Substitutions in an antibody against a thioesterase

The target is a thioesterase from the Bacteroidota/Chlorobiota group: MQTYSKTFEVKWADMDPNRHMRHSVYNDYAAQTRVGMFSDFDLSITEIGRLGFGPVLFREETQFLREINLLETIRVTCALTTMRRDGSRWSFQHEIFKGGENSIKAAQINVDGAWLDLNCRKLGVPTPELQKVMNRFPKTSNYEWLPDKT

The starting antibody Fv, numbered sequentially along each chain, is: VH: QVQLQQSGPRLVRPSQTLSLTCAISGDSVDSNDYYWSWIRQSPSRGLEWLGRTLEKYREDDDYAVSVKSRITVNPDTSRNQFTLQLNSVTPEDTALYYCAREVLSRNSKAFYLDYWGQGTLVTVSS VL: QSALTQPASVSGSPGQSITISCTGTSSDVGKKQFWSWYQQHPDKAPKVLLYEASRRASGVSSRFSGSKSGNTASLTISGLQAEDQADYHCSSYTYSTPPVFGGGTKLTVL

Structure prediction before any mutation:
Amino acid sequence: MQTYSKTFEVKWADMDPNRHMRHSVYNDYAAQTRVGMFSDFDLSITEIGRLGFGPVLFREETQFLREINLLETIRVTCALTTMRRDGSRWSFQHEIFKGGENSIKAAQINVDGAWLDLNCRKLGVPTPELQKVMNRFPKTSNYEWLPDKT
Amino acid sequence: QVQLQQSGPRLVRPSQTLSLTCAISGDSVDSNDYYWSWIRQSPSRGLEWLGRTLEKYREDDDYAVSVKSRITVNPDTSRNQFTLQLNSVTPEDTALYYCAREVLSRNSKAFYLDYWGQGTLVTVSS
Amino acid sequence: QSALTQPASVSGSPGQSITISCTGTSSDVGKKQFWSWYQQHPDKAPKVLLYEASRRASGVSSRFSGSKSGNTASLTISGLQAEDQADYHCSSYTYSTPPVFGGGTKLTVL
């Protein structure tokens, strides 16, 4: 099964007064990983815009499982958990690991989103080119299709 | 060791459907680690990738633009094989047809065909 | 015609090095291109030599090497041997387009 992740060294600016990663920062690393995955699959922000689309999120859900300390190296994953068969709606899961070779899961993040058609300014079905790239993204083991629009 | 064994007719009439079968040994058509692909070869066009299937994610099936309206690739888990169906053939579909296993690397940075069938020469003529 | 451009033929003597080029389509400029190379002896199926432009497939001699620059990939065969006489095909893939092949290059060992 294909996987995707990025590795980060946490920053001083990410910390709260107790030298733990602030809860608001977890989603920032998830978003950076998701945007990085799109870019690594040739879906830069510029390219998505050229195709006439923009991503929008409707929901973020974070489970905080372990504290993340200053100077830790973290690994943040990205995979599809659901998608409508036409690609118009999708969900990603991110997992955040710390501890290097003895990886410990520190957080789980789920996001729900859709494509905005920039020309008509409505949620829309992505072009075949965009759909083909999305089909190449890694999927979770419990991946399932969203029901078709009624 | 992975082996791909092809079977199917060698002569097909224009407007009919070309059907070929590729039997897999040493691997499973539903392994989810590989795509299962068809390629053809002719003197005028060389090698031409036609399409692929992934049993777990049939929505990821893809086909070459030149044949997309006429082609289907189907896995058959009960027989551990996959098939090519090319409708409405013309003499321009005369070629040597190969099945192959299509490898995609982790993070999708590579593409290659690591095991190939023996080839089936299909002639389309009246 | 083929989407990728290869020379129709190339020749060399035993012991020499030869290089076969493969140029992608203009529509793929600026995309990540994933190159592979195949050797095909007469009446045989192709056999993969290289993937990711330069990585050798299992069992492939180190005499085969590859590189890429811009919209062009190259296959180099060093220490040319009689058994290297074959057709050589390049292939290119992008995330948004299906795989395509070059027209093939016939290598003659003199």

Every structure and effect on binding described here comes from computation, not experiment.

Do heavy serine 105 to arginine and light lysine 32 to histidine make binding less effective? The starting design, our first template, has no reliable modelled position on the target, so its contacts are unknown. Prediction: yes, less effective. The mutant cannot be placed reliably either, leaving the cause open.

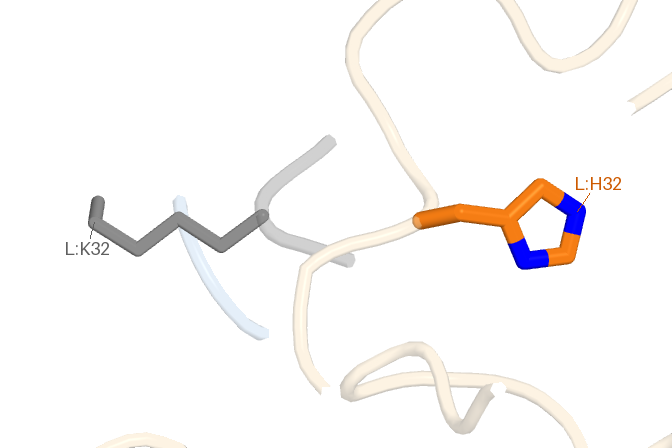
Light lysine 32 to histidine is overlaid on the new pose, old side chain gray and new orange, with no target residue (otherwise blue) near enough to draw. These views use one predicted model apiece and draw its polar contacts as dashes; only those that persist from model to model count as bonds in the text.

Would heavy leucine 104 to tyrosine, at a position with no known contacts, strengthen the grip? Prediction: no, it weakens it. The pose stays uncertain and offers no explanation.

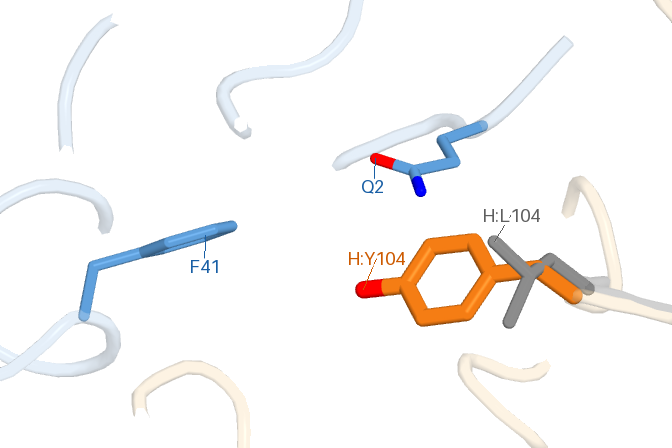
Heavy leucine 104 to tyrosine is overlaid beside target Gln2 and Phe41.

Is light proline 98 to leucine, in the third light loop, favorable? The proline's partners are unknown. Prediction: no, unfavorable. There is still no dependable structure to interpret.

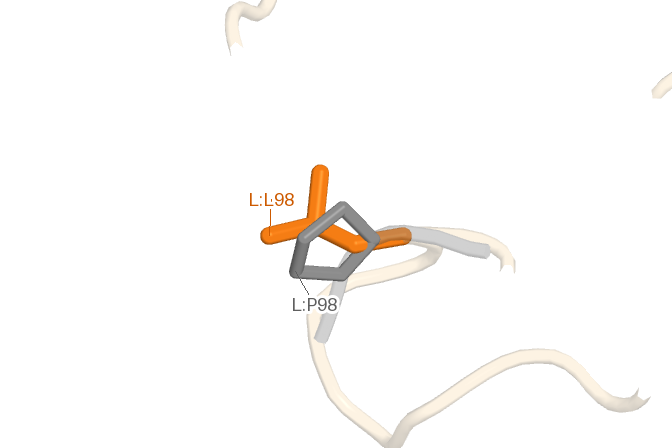
Light proline 98 to leucine is overlaid, with no target residue nearby.

Do heavy tyrosine 57 to glycine and heavy aspartate 60 to glutamate reduce binding? Both lie in the second heavy loop, with contacts undetermined. Prediction: yes, they reduce it. Without a trustworthy pose, the reason is unclear.

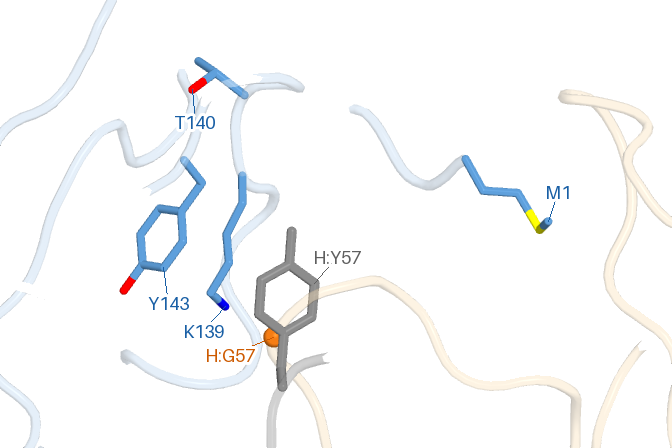
Heavy tyrosine 57 to glycine appears with target Met1, Lys139, Thr140 and Tyr143.

Would heavy serine 105 to glutamine and heavy arginine 106 to tyrosine tighten the hold? Both sit in the third heavy loop, without established contacts. Prediction: yes, binding strengthens, and this mutant becomes the template.

A credible pose emerges. Heavy Gln105 only grazes target Met1 and Gln2, while heavy Tyr106 rests against target Gln2, Phe41 and Pro138 and hydrogen-bonds through its backbone to that Gln2. An aromatic ring probably suits this largely nonpolar patch better than a charged arginine, although the two substitutions are not tested separately.

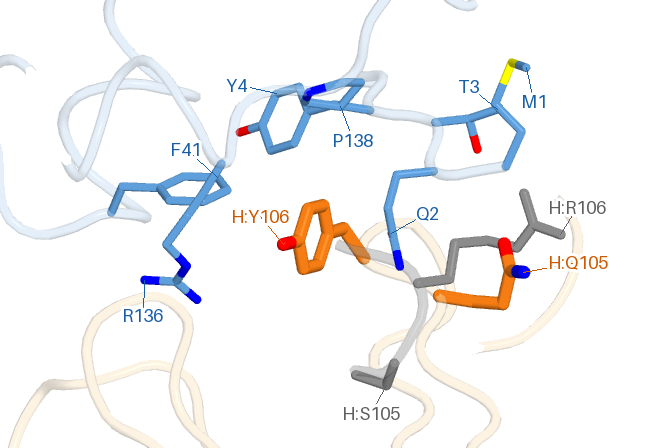
Heavy serine 105 to glutamine and arginine 106 to tyrosine appear with target Met1, Gln2, Phe41 and Pro138.

Is heavy asparagine 107 to aspartate a favorable change? The asparagine touches target Thr3 and Tyr4 and hydrogen-bonds to target Thr3 and Ser5, including the serine's backbone. Prediction: yes, highly favorable, and it joins the template.

Heavy Asp107 keeps those bonds and also packs against target Ser5. Heavy Asp33 and Tyr106 gain hydrogen bonds to the backbones of target Met1 and Arg136, respectively, while heavy Asn32 loses its backbone bond to target Met1. A carboxylate may accept hydrogen bonds here more strongly than an amide, though such similar contacts only partly explain so large a gain.

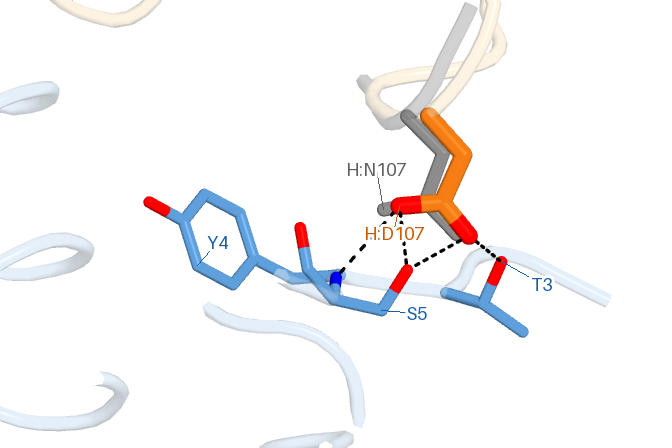
Heavy asparagine 107 to aspartate appears with target Thr3, Tyr4 and Ser5.

Do heavy tyrosine 34 to asparagine and heavy tyrosine 106 to arginine make binding less effective? The first has no lasting target contact; the second engages target Gln2, Phe41, Pro138 and the Arg136 backbone. Prediction: yes, far less effective.

The antibody shifts. Heavy Arg106 contacts only target Thr3, and heavy Asp107 loses a hydrogen bond and packing there. Removing the ring from its nonpolar patch is a likely cause, but heavy Asn34 may contribute.

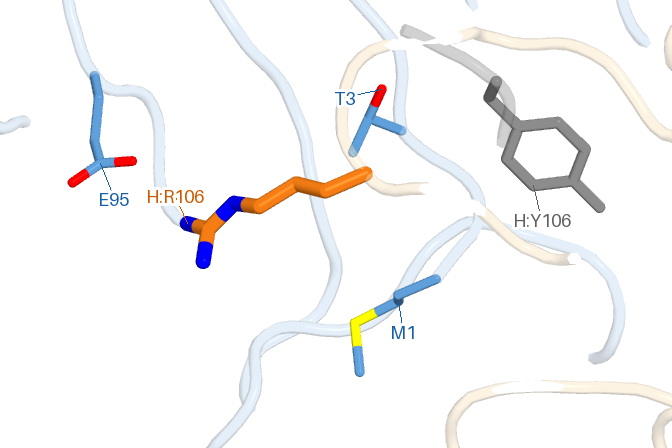
Heavy tyrosine 106 to arginine is overlaid beside target Met1, Thr3 and Glu95.

Would light tyrosine 93 to arginine and light serine 96 to isoleucine strengthen the grip? The tyrosine makes no persistent contact, while the serine touches and hydrogen-bonds to target Asp42. Prediction: yes, binding is stronger, and both enter the template.

Light Ile96 nestles against target Phe41, Asp42, Val133 and Arg136; light Arg93 finds no steady partner. Heavy Glu59 and Asp60 gain salt bridges to target Arg85 and Arg136, respectively, while light Lys32 loses one to target Asp40. Burying a branched hydrophobic side chain plausibly outweighs the serine's hydrogen bond, though the new arginine could act indirectly.

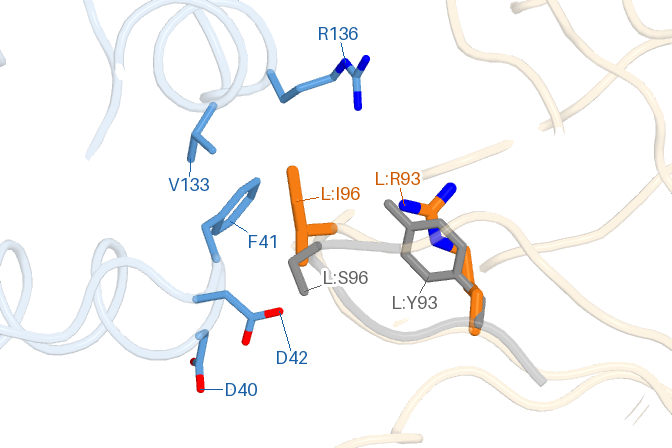
Light serine 96 to isoleucine and tyrosine 93 to arginine appear with target Phe41, Asp42, Val133 and Arg136.

Is heavy aspartate 60 to tyrosine favorable? The aspartate lies against target Arg136 and forms a salt bridge with it. Prediction: about neutral, so the template stays.

Heavy Tyr60 packs along target Asn135, Arg136 and Phe137, hydrogen-bonding to the last one's backbone. Heavy Glu59 switches its salt bridge from target Arg85 to Lys139. The broader packing appears to offset the lost charge pair.

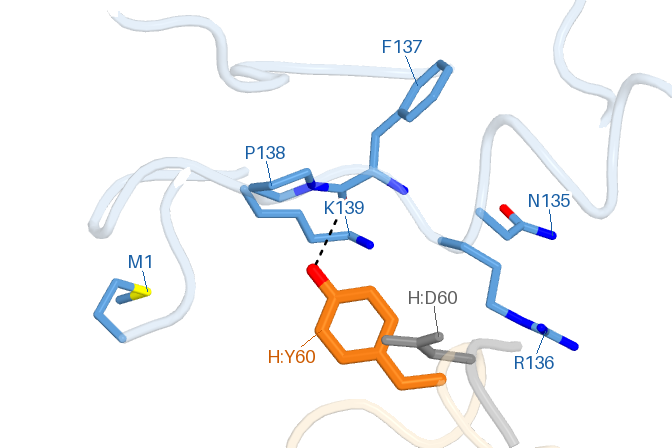
Heavy aspartate 60 to tyrosine appears with target Asn135, Arg136, Phe137 and Lys139.

Do heavy leucine 54 to glutamate and heavy tyrosine 57 to isoleucine impair binding? The leucine brushes target Met1, and the tyrosine lies against target Lys139 and Tyr143. Prediction: yes, they impair it.

Neither new residue holds a target contact, and heavy Glu59 loses its interactions with target Arg85 and Trp145. Isoleucine probably lacks the ring's reach and flat face, though the added charge may also matter.

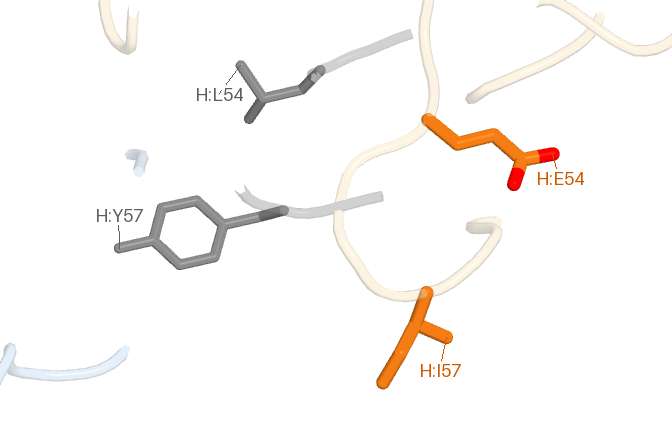
Heavy tyrosine 57 to isoleucine and leucine 54 to glutamate are overlaid, with no target residue nearby.

Would heavy tyrosine 57 to glycine and heavy tyrosine 106 to arginine improve the hold? The first ring meets target Lys139 and Tyr143, the second target Phe41, Pro138 and the Arg136 backbone. Prediction: no, the hold weakens greatly. The antibody can no longer be placed with confidence, suggesting that at least one of these rings anchors it.

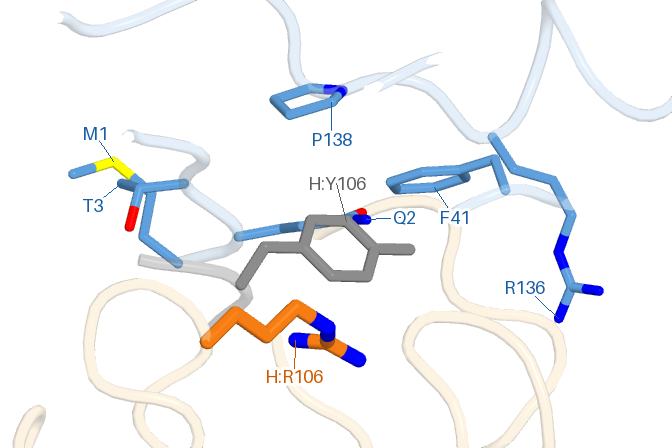
Heavy tyrosine 106 to arginine appears with target Gln2, Phe41, Arg136 and Pro138.

Are heavy aspartate 60 to glutamate and heavy leucine 104 to proline favorable together? The aspartate pairs with target Arg136; the leucine has no stable contact. Prediction: no, strongly unfavorable. The pose becomes uncertain. Proline might distort the loop carrying heavy Tyr106 and Asp107, or the longer glutamate might fit poorly.

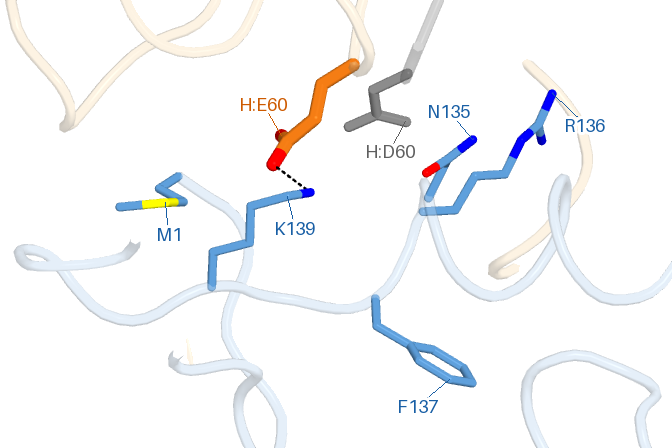
Heavy aspartate 60 to glutamate appears with target Asn135, Arg136, Phe137 and Lys139.

Do heavy aspartate 61 to isoleucine and heavy leucine 104 to phenylalanine make binding less effective? The aspartate's backbone hydrogen-bonds to target Arg136, and the leucine lacks a regular partner. Prediction: yes, much less effective.

Heavy Ile61 only skims target Arg136, and heavy Asp60 and Asp62 stop packing against it. Heavy Phe104 gains a backbone hydrogen bond to target Gln2. Disturbing the acidic cluster may explain the loss, but so might the bulkier phenylalanine.

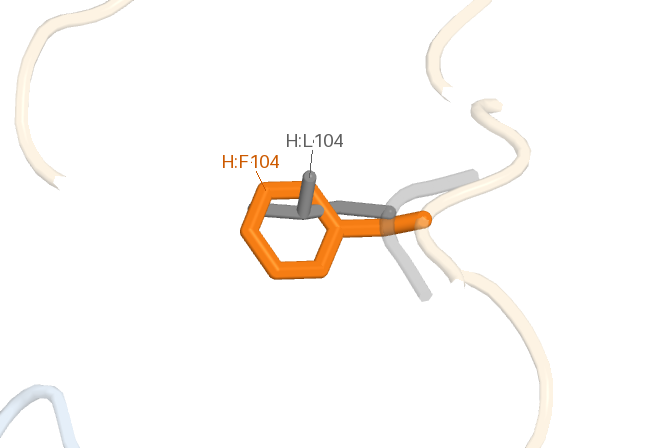
Heavy leucine 104 to phenylalanine appears with no target residue nearby.

Would heavy tyrosine 35 to aspartate strengthen the grip? This tyrosine, in the first heavy loop, makes no sustained target contact. Prediction: no, it weakens it sharply.

Heavy Asp35 makes none either, yet the second heavy loop's contacts rearrange, and heavy Asp60 loses its salt bridge to target Arg136. The ring may support neighboring loops in a way a small, charged residue cannot.

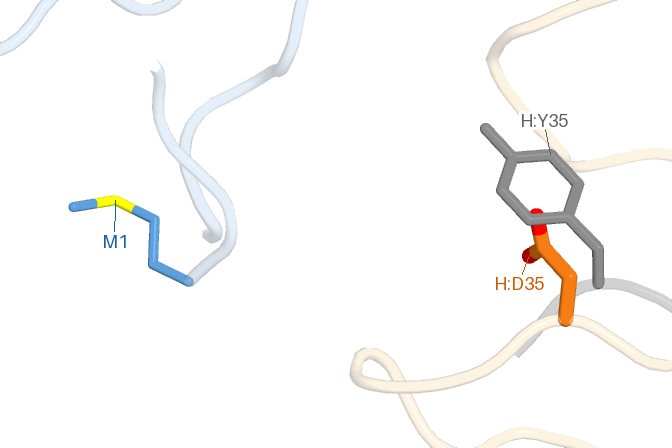
Heavy tyrosine 35 to aspartate appears with target Met1.

Is heavy tyrosine 35 to phenylalanine, at that same noncontacting position, favorable? Prediction: roughly neutral, and the template is kept. Heavy Phe35 touches target Gln2, and heavy Asp107 regains a hydrogen bond to target Thr3. Taken with the aspartate mutant, this suggests that the ring matters and its hydroxyl is dispensable.

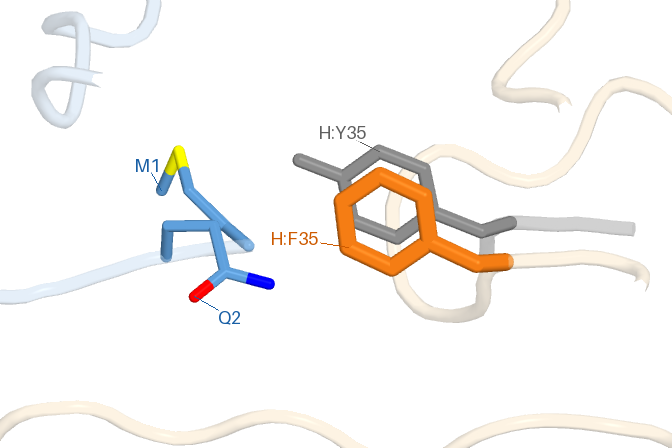
Heavy tyrosine 35 to phenylalanine appears with target Met1 and Gln2.

The best design carries heavy Gln105, Tyr106 and Asp107 with light Arg93 and Ile96. It has a confidently modelled interface and is predicted to bind far better than the start: VH: QVQLQQSGPRLVRPSQTLSLTCAISGDSVDSNDYYWSWIRQSPSRGLEWLGRTLEKYREDDDYAVSVKSRITVNPDTSRNQFTLQLNSVTPEDTALYYCAREVLQYDSKAFYLDYWGQGTLVTVSS VL: QSALTQPASVSGSPGQSITISCTGTSSDVGKKQFWSWYQQHPDKAPKVLLYEASRRASGVSSRFSGSKSGNTASLTISGLQAEDQADYHCSSRTYITPPVFGGGTKLTVL

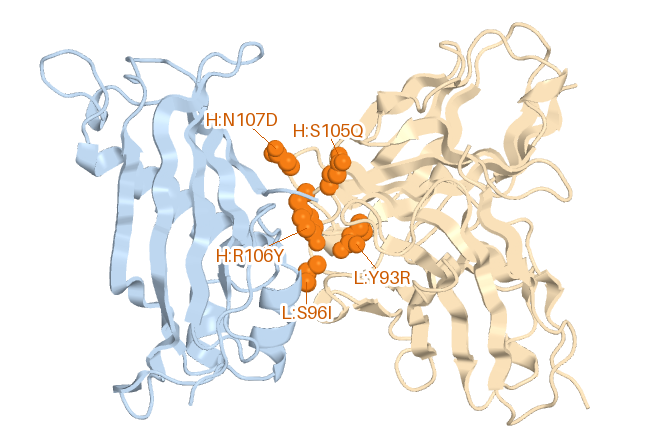
The final complex shows the target in pale blue, the antibody in pale orange and the substituted side chains as orange spheres.

The predictions favor covering target Phe41 with aromatic and hydrophobic side chains: tyrosines at heavy 106 and light 95, and isoleucine at light 96. They also favor aspartate at heavy 107, beside target Thr3 and Ser5, and a ring at heavy 57, against target Lys139 and Tyr143. Complementary charges complete the site, with heavy Glu59 facing target Arg85, heavy Asp60 and Asp62 facing target Arg136, and light Lys31 facing target Asp42. Tyrosine serves about equally well at heavy 60.

They argue for keeping heavy 35 aromatic and against placing aspartate there. More tentatively, since the evidence comes mostly from paired substitutions, they disfavor arginine at heavy 106, glycine or isoleucine at heavy 57, glutamate at heavy 60, isoleucine at heavy 61, and proline or an aromatic residue in place of heavy Leu104.